# An antibody interface with a Chryseobacterium helix-turn-helix protein

The target was a helix-turn-helix domain-containing protein from Chryseobacterium.

Target sequence: MNACFSQQVYYKFIMMQSLSSKNPMLRLTGLLNYLKSYHDGDCTHCFTVELTRQQLANLTGLRVKTVIRTLKKMEQERDIIFKDRKIVY

Starting antibody Fv, numbered sequentially along each chain: VH: QVQLVQSGAEVKKPGASVKVSCRASGYSFRSLGFSWVRQAPGQGLEWMGWILVFVGHTDYSQKLQGRVTMTTDTSTNTVYMELRTLQSDDTAVYYCAREQLRRPDEDDQGGMDVWGQGTTVTVSS VL: DVVMTQSPLSLPVTLGQPASISCRSSQSLVSSSGDTRLNWFQQGPGQSPRRLIYKASNRDSGVPDRFSGSGSGTDFTLKISRVEAEDVGVYYCMQGVTKTDTFGGGTKVEIK

Co-folded model of the target and the binder:
Amino acid sequence: MNACFSQQVYYKFIMMQSLSSKNPMLRLTGLLNYLKSYHDGDCTHCFTVELTRQQLANLTGLRVKTVIRTLKKMEQERDIIFKDRKIVY
Amino acid sequence: QVQLVQSGAEVKKPGASVKVSCRASGYSFRSLGFSWVRQAPGQGLEWMGWILVFVGHTDYSQKLQGRVTMTTDTSTNTVYMELRTLQSDDTAVYYCAREQLRRPDEDDQGGMDVWGQGTTVTVSS
Amino acid sequence: DVVMTQSPLSLPVTLGQPASISCRSSQSLVSSSGDTRLNWFQQGPGQSPRRLIYKASNRDSGVPDRFSGSGSGTDFTLKISRVEAEDVGVYYCMQGVTKTDTFGGGTKVEIK
Repeated sequence: MNACFSQQVYYKFIMMQSLSSKNPMLRLTGLLNYLKSYHDGDCTHCFTVELTRQQLANLTGLRVKTVIRTLKKMEQERDIIFKDRKIVY
Repeated sequence: QVQLVQSGAEVKKPGASVKVSCRASGYSFRSLGFSWVRQAPGQGLEWMGWILVFVGHTDYSQKLQGRVTMTTDTSTNTVYMELRTLQSDDTAVYYCAREQLRRPDEDDQGGMDVWGQGTTVTVSS
Repeated sequence: DVVMTQSPLSLPVTLGQPASISCRSSQSLVSSSGDTRLNWFQQGPGQSPRRLIYKASNRDSGVPDRFSGSGSGTDFTLKISRVEAEDVGVYYCMQGVTKTDTFGGGTKVEIK
């Protein structure tokens, strides 16, 4: 629908800006927000990320070690939950 | 708009358990998270733990780990907090509070923006 | 756990005068994303707590503009520019940067 399409274009644009950041947290958050924008639901920690750590690294331009380390920090700060080795955002 | 209504006051003996309910109305219950906070008479606020309804994830304070269990019932939009092996120093008002929603396009961070009315639990011999 | 220290413990204030409450944390409350995860709560006599300020300086909806939060890192302040009778109660700071939330010990504001 038009509202859903406009929202997804908005998040794709924000994600592309985030990917220019030197901060790995901002790169990952931008990507995760974009992916979540396709998710039907207005909720906290309700979106399961199906991408692997390596796929996240490829999409953000980060090394996989940096992705893993950054995700651990996000989990410690309650920004994500780990469940069954998947990220819930 | 979320509103949180808690169960009524309880009087318990040492060694017993108590289960306090918190019924949420408003948003989809499955998309919510909740904290439980208690306050002993004349004292400050003490965080007990939290639960995310959708994934069933819980974290408890280290002090209460092993004695507290938080559960949900999605058919009644209710969160429960059970505290076992009660002692007199568990006498307190117990609050449920909504956790912060993390929307991609919102700047609102931080939890506990909506609170229940509180449930007094008295533990006496 | 993060230790949250409030001062003063008791703050008698003359109606219409300013009040200032301090909160200090044992570690930085700045998250990896750059947000400062410090909240302020107000609890009137016999009432449930109510959030006033989130992310150190943002007023919640319906909170009068006489309330303001400031600070960064480990040192935070809640100010009431002109205390009104309805402002009596206990004020708490809380950190949300770790898996466990931690409250300060509280500051009781009363009219003298």

All structures and outcomes here were computed, so each verdict reflects a predicted interface score and not a measured affinity.

## CDR-L1 and CDR-H3

The first candidate carried light S33A, at a serine that only grazed target M25 and L26. Predicted affinity was essentially unchanged. Alanine grazed the same residues, suggesting that the hydroxyl had contributed little, and the starting design was kept.

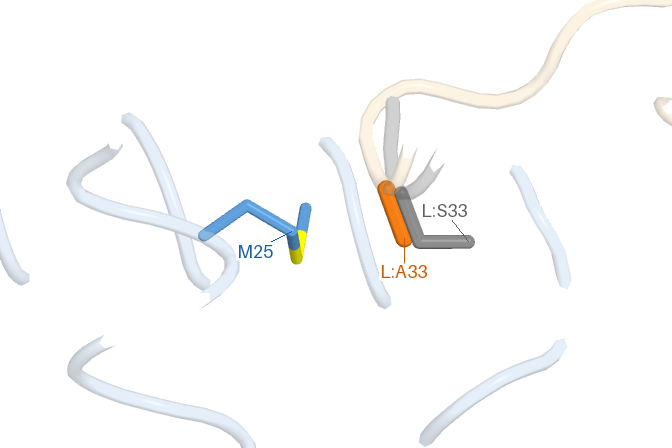
Light S33A beside target M25, with the old side chain gray, the new one orange and the target blue. The close-ups each come from a single predicted structure, whose polar contacts are dashed; the text follows the consensus of the predictions, so the two can differ.

Heavy P104L replaced a proline in faint contact with target N33. The score hardly moved, and the substitution was not retained. Leucine lay against target Y11, K36 and S37, and its backbone hydrogen-bonded to Y11. Heavy V55, however, lost its hydrogen bond to target K83 and its packing with V88, which may have cancelled any benefit.

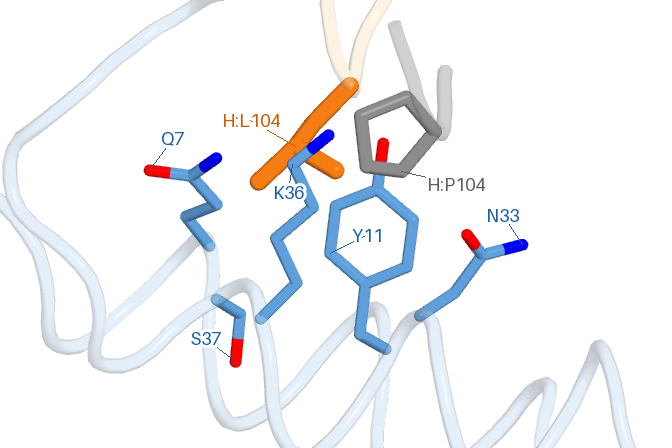
Heavy P104L among target Y11, N33, K36 and S37.

Heavy E99D shortened a side chain that formed a salt bridge with target R78. Predicted affinity rose, making this the best design so far. Aspartate kept the bridge, while heavy R30, F54 and L101 gained packing with target C46, V88 and Y89, respectively, and heavy V55 lost its bond to target K83. Holding the same charge on a shorter arm may have let the surrounding loops settle closer.

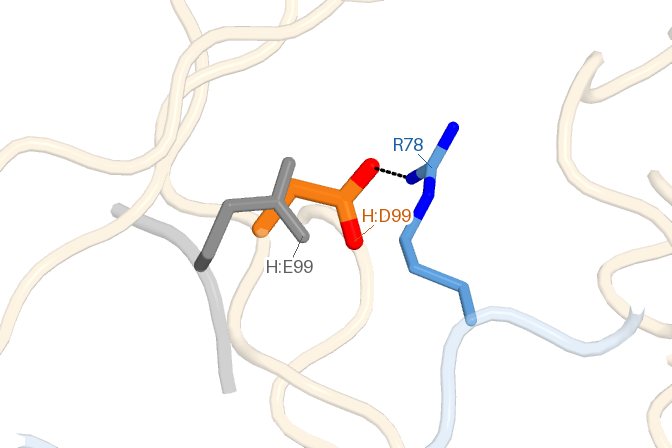
Heavy E99D next to target R78.

## CDR-H1, CDR-H2 and their light-chain neighbours

The next candidate combined heavy S31N, heavy W50L and light R37G. The serine had rested on target C43 and the tryptophan on R78 and I81, while the arginine had paired with target D79 and hydrogen-bonded to the E77 backbone. A large predicted loss followed. The antibody could not be placed reliably, so no new contacts could be read. Removing either the broad aromatic surface or the charge pair was a plausible cause.

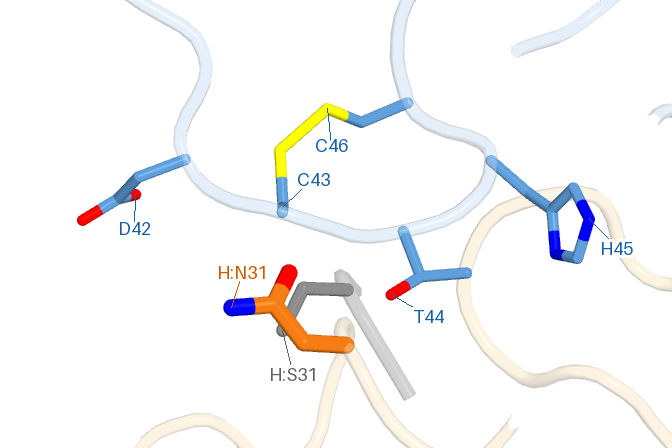
Heavy S31N with the target loop from D42 to C46.

Heavy S28N altered a serine that brushed target D42. This candidate was superior by the score and became the best design so far. Asparagine itself only skimmed target D42 and C43, but heavy S31 gained a backbone-to-backbone hydrogen bond with target H45, and heavy L32 settled against target T44 and H45. Some packing at target C46 and K83 was lost. The benefit was probably indirect, through the seating of CDR-H1.

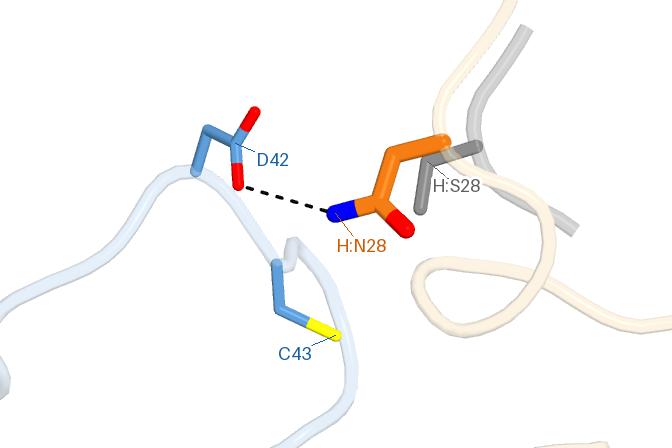
Heavy S28N near target D42 and C43.

Heavy W50D, heavy H57M and light D101W came together. The tryptophan had covered target R78 and I81, the histidine had touched I81, and the aspartate had formed a salt bridge with R78. Predicted affinity fell sharply. Heavy D50 now paired with target R78, light W101 lay against that arginine, and heavy M57 still met target I81. The antibody shifted, however, and heavy S31 and L32 lost their hold on target H45. Apparently the acid and the aromatic ring could not simply trade places, although the methionine may also have mattered.

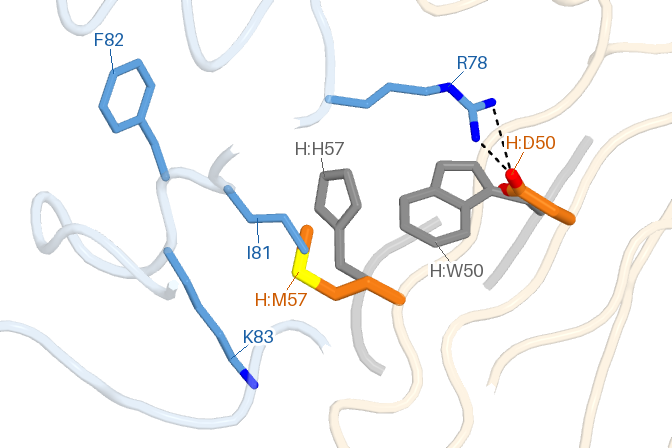
Heavy W50D and H57M with target R78, I81, F82 and K83.

Another candidate joined heavy R30V, heavy L32S and light R37Y. Heavy R30 had grazed target C43 and C46, heavy L32 had leaned on target T44 and H45, and light R37 had held target E77 and D79. It was far inferior by the score, and no dependable binding geometry emerged. Both candidates with this problem had replaced light R37, which cast suspicion on that position without isolating it.

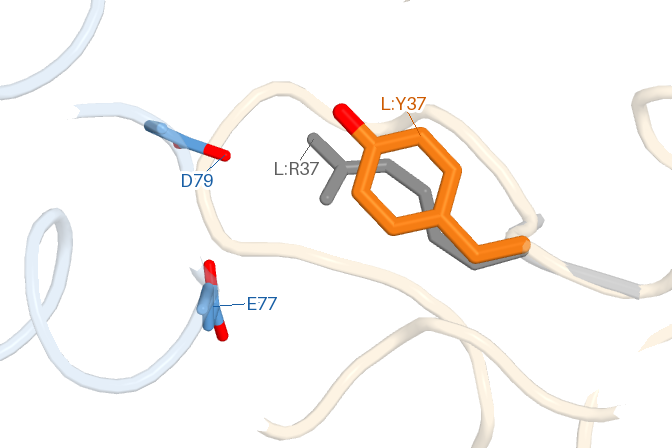
Light R37Y, overlaid on the earlier design's pose, with target E77 and D79.

Heavy L52Q put an amide in place of a leucine resting on target I81. There was no clear predicted gain or loss, and leucine stayed. Glutamine preserved the packing and hydrogen-bonded to the target H45 backbone, while heavy V55 exchanged its bond to target K83 for packing. The new hydrogen bond may only have repaid the cost of stripping water from the amide.

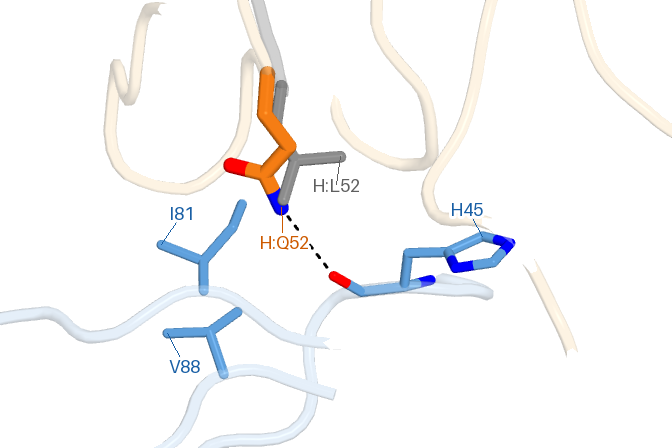
Heavy L52Q among target H45, I81 and V88.

## CDR-H3 and the surroundings of target R78

Heavy R103S, heavy D108N and light S33A were tried jointly. The arginine had lain against target K36 and H45, hydrogen-bonding to H45 and the T44 backbone. The aspartate had no consistent target partner, and the serine had brushed target M25. The result was a predicted gain, and all three substitutions entered the best design so far.

Heavy S103 and N108 only grazed target D79 and H45, respectively, while light A33 packed against target M25. Heavy Q100 gained a hydrogen bond to target H45 as heavy L32 lost its packing there, and heavy P104 met target L26. Relief of repulsion between heavy R103 and target K36 was a plausible explanation. Light S33A had been neutral alone in the starting design, but the individual contributions here remained unresolved.

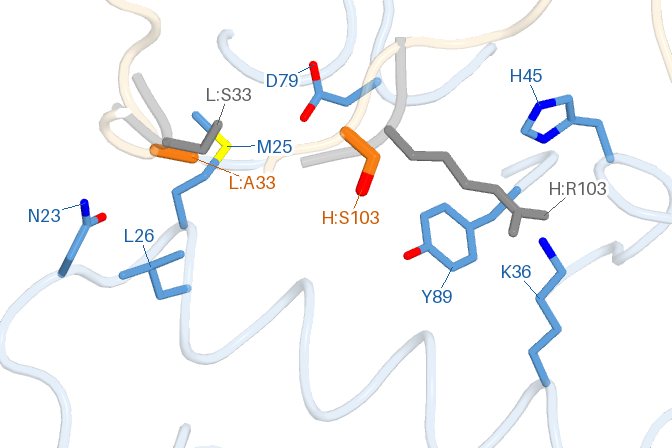
Heavy R103S and light S33A with target residues including M25, K36, H45 and D79.

Heavy R102V removed an arginine that lay against target R78, despite their like charges, and shared a backbone hydrogen bond with it. Predicted affinity fell. Valine kept the bond but not the packing, and contacts with target L26, N33 and V88 disappeared elsewhere. The long side chain may have supported the loop enough to outweigh any repulsion, so removing a like charge was no guarantee of improvement.

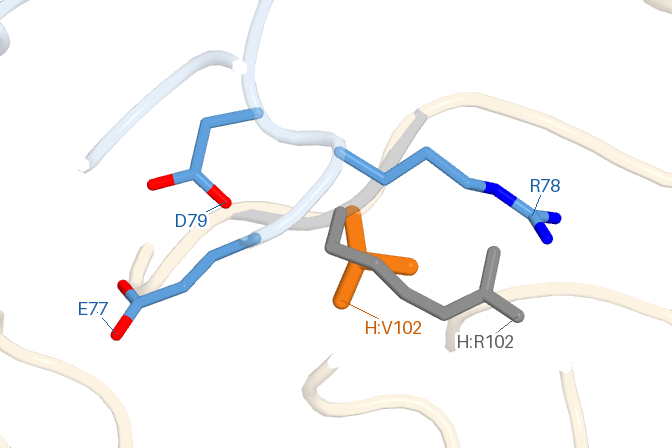
Heavy R102V beside target E77, R78 and D79.

Light D101F exchanged an acidic partner of target R78 for an aromatic ring. This brought a large predicted loss. Phenylalanine touched the arginine, but the salt bridge was gone, the antibody moved, and heavy W50 parted from target I81. Together with the earlier tryptophan at this position, the result suggested that packing could not replace the negative charge.

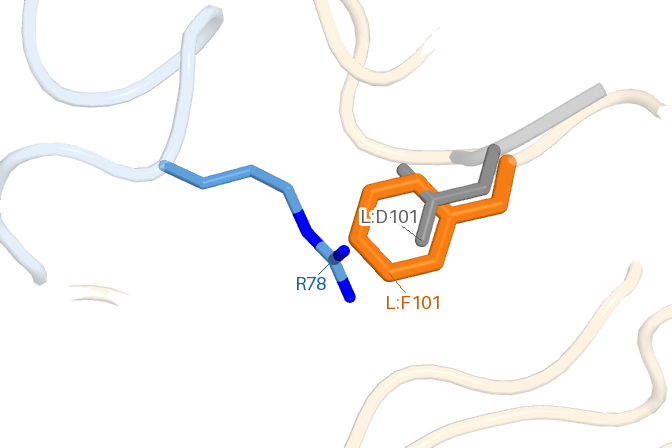
Light D101F next to target R78.

Heavy S35K changed a serine that made no lasting contact with the target. By the score, the candidate was far inferior. Lysine brought a positive charge close to target R78, and the complex rearranged, losing the backbone bond between heavy S31 and target H45. Repulsion, added bulk or both probably disturbed the acidic site that received the target arginine.

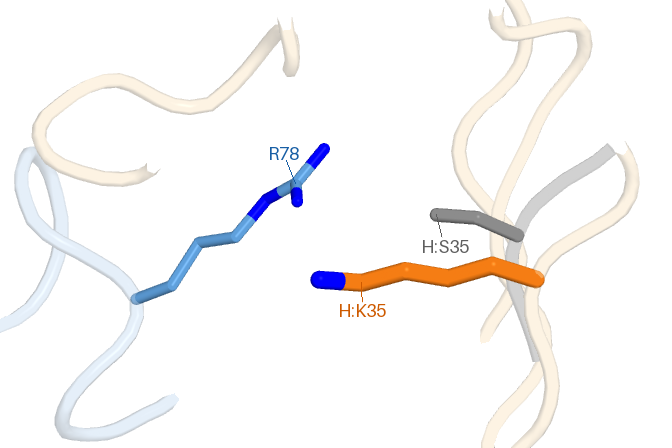
Heavy S35K with target R78.

## The light chain and the target's E75 to D79 stretch

Light S31R, S32Q and K99H formed the next candidate. Light S31 had grazed target E77, and light S32 had hydrogen-bonded to target N23 and E77 while touching M25 and K73. Light K99 had made a salt bridge with target E75 and used its backbone to bond to Q76 and R78. Predicted affinity dropped steeply.

In the shifted complex, light R31 gained a salt bridge with target D79. However, the glutamine lacked serine's bond to target N23 and its side-chain bond to E77, and the histidine lacked the bridge to E75. The new charge pair apparently could not offset these losses, though no single substitution could be blamed.

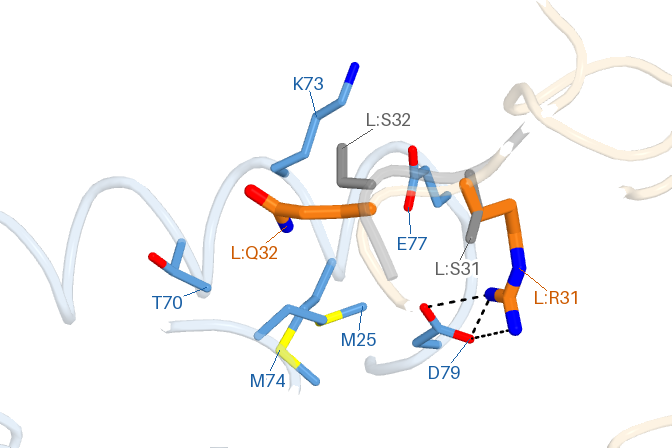
Light S32Q and S31R with target residues including M25, K73, E77 and D79.

Light R37L, on its own, replaced the arginine that engaged target D79 and the E77 backbone. The predicted loss was large, and the model gave no trustworthy placement. Leucine could supply neither the charge nor the side-chain hydrogen bond. This supported an anchoring role for the arginine, consistent with the earlier candidates carrying glycine or tyrosine there.

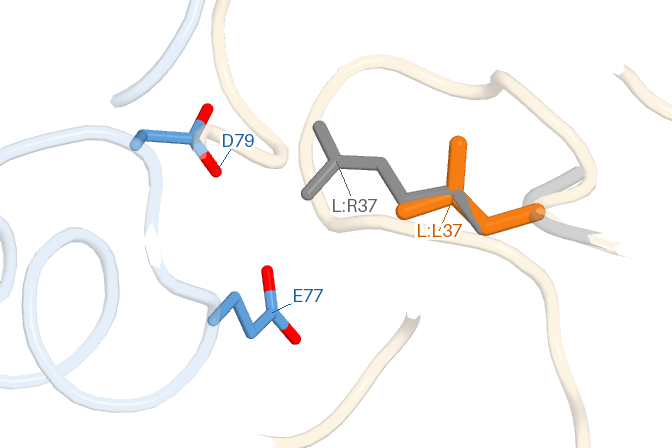
Light R37L, superimposed on the earlier design's pose, with target E77 and D79.

Heavy N28R and W50Y were combined with light K99Y. The asparagine had skimmed target D42 and C43, the tryptophan had spanned R78 and I81, and the lysine had lain along E75 and Q76, pairing with the glutamate. The candidate proved far inferior by the score. Heavy R28 found no regular partner, and heavy Y50 only brushed target R78. Light Y99 kept the backbone bonds but lost the salt bridge and packing. Either tyrosine could have explained the decline, and an effect of the arginine on CDR-H1 could not be excluded.

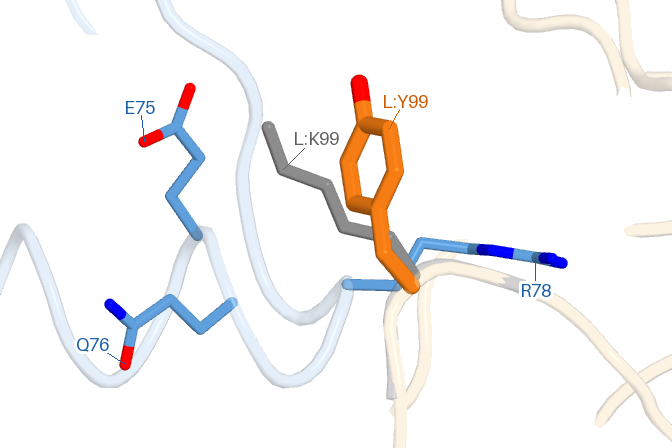
Light K99Y beside target E75, Q76 and R78.

## The heavy chain around target H45

Heavy Q100Y and L101H came with light V97Q. The glutamine had hydrogen-bonded to target H45, the leucine had nestled among H45, R78, D79, I80, I81 and Y89, and the valine had grazed Q76 and E77. Predicted affinity fell a long way. Light Q97 gained a hydrogen bond to target E77, but both new heavy-chain residues merely brushed target T44. Loss of the well-enclosed leucine seemed a likely contributor, although it was never tested alone.

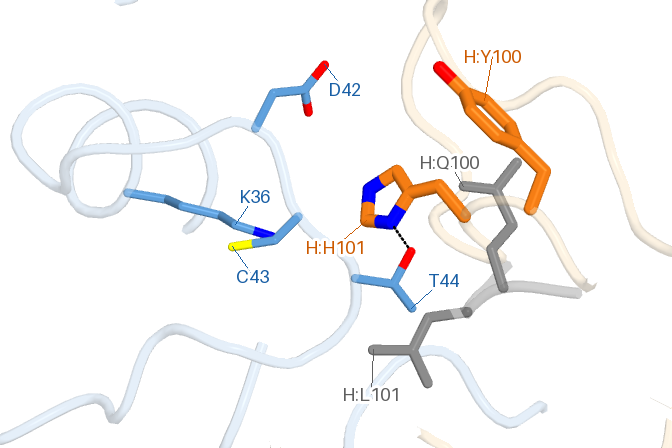
Heavy L101H and Q100Y with target K36, D42, C43 and T44, the old binder overlaid on the new pose.

Heavy S31P replaced the serine that touched target C43 and bonded backbone to backbone with H45. A large predicted loss resulted. Proline made only glancing contact with target T44, and heavy Q100 also lost its bond to target H45. With its restricted backbone and no amide hydrogen, proline probably could not hold the loop shape needed for this pairing.

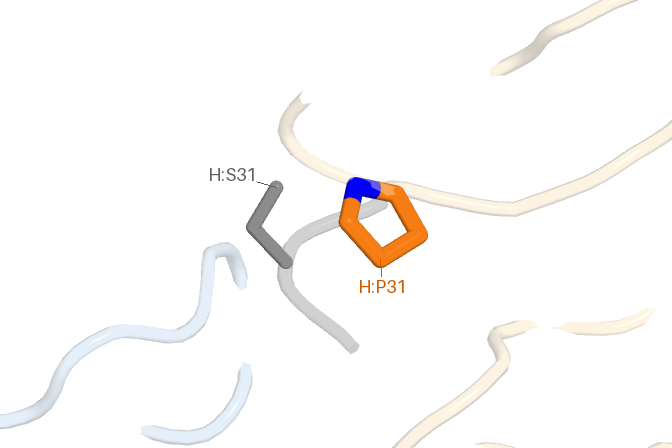
Heavy S31P, with the old binder overlaid on the new pose.

## The interface as a whole

The best design overall carried heavy S28N, E99D, R103S and D108N, together with light S33A. It was far superior to the starting design by the score, and its interface was predicted with confidence.

Final sequences: VH: QVQLVQSGAEVKKPGASVKVSCRASGYNFRSLGFSWVRQAPGQGLEWMGWILVFVGHTDYSQKLQGRVTMTTDTSTNTVYMELRTLQSDDTAVYYCARDQLRSPDEDNQGGMDVWGQGTTVTVSS VL: DVVMTQSPLSLPVTLGQPASISCRSSQSLVSSAGDTRLNWFQQGPGQSPRRLIYKASNRDSGVPDRFSGSGSGTDFTLKISRVEAEDVGVYYCMQGVTKTDTFGGGTKVEIK

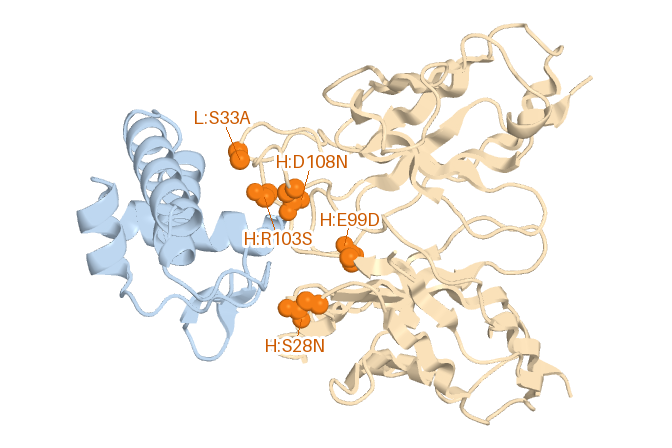
The final complex, with the target pale blue, the binder pale orange and side chains that differ from the start shown as orange spheres.

The predictions favored a binder that met target R78 with aspartates at heavy 99 and light 101, and covered target R78 and I81 with tryptophan at heavy 50. The target's neighbouring acids were best served by arginine at light 37 for D79 and, on evidence from combined substitutions only, lysine at light 99 for E75 and a small hydroxyl side chain at light 32 for E77.

Around target H45, the favored arrangement used serine at heavy 31 for backbone pairing, an amide at heavy 100 for hydrogen bonding and leucine at heavy 101 for enclosed packing. Arginine was preferred to valine at heavy 102, whereas heavy 52, heavy 104 and light 33 tolerated the alternatives tried.

The predictions disfavored trading the central salt bridges for hydrophobic contact, placing lysine at heavy 35 near target R78, and putting proline at heavy 31. Predicted gains came from shortening an acid while keeping its charge and from adjusting residues around an otherwise preserved core.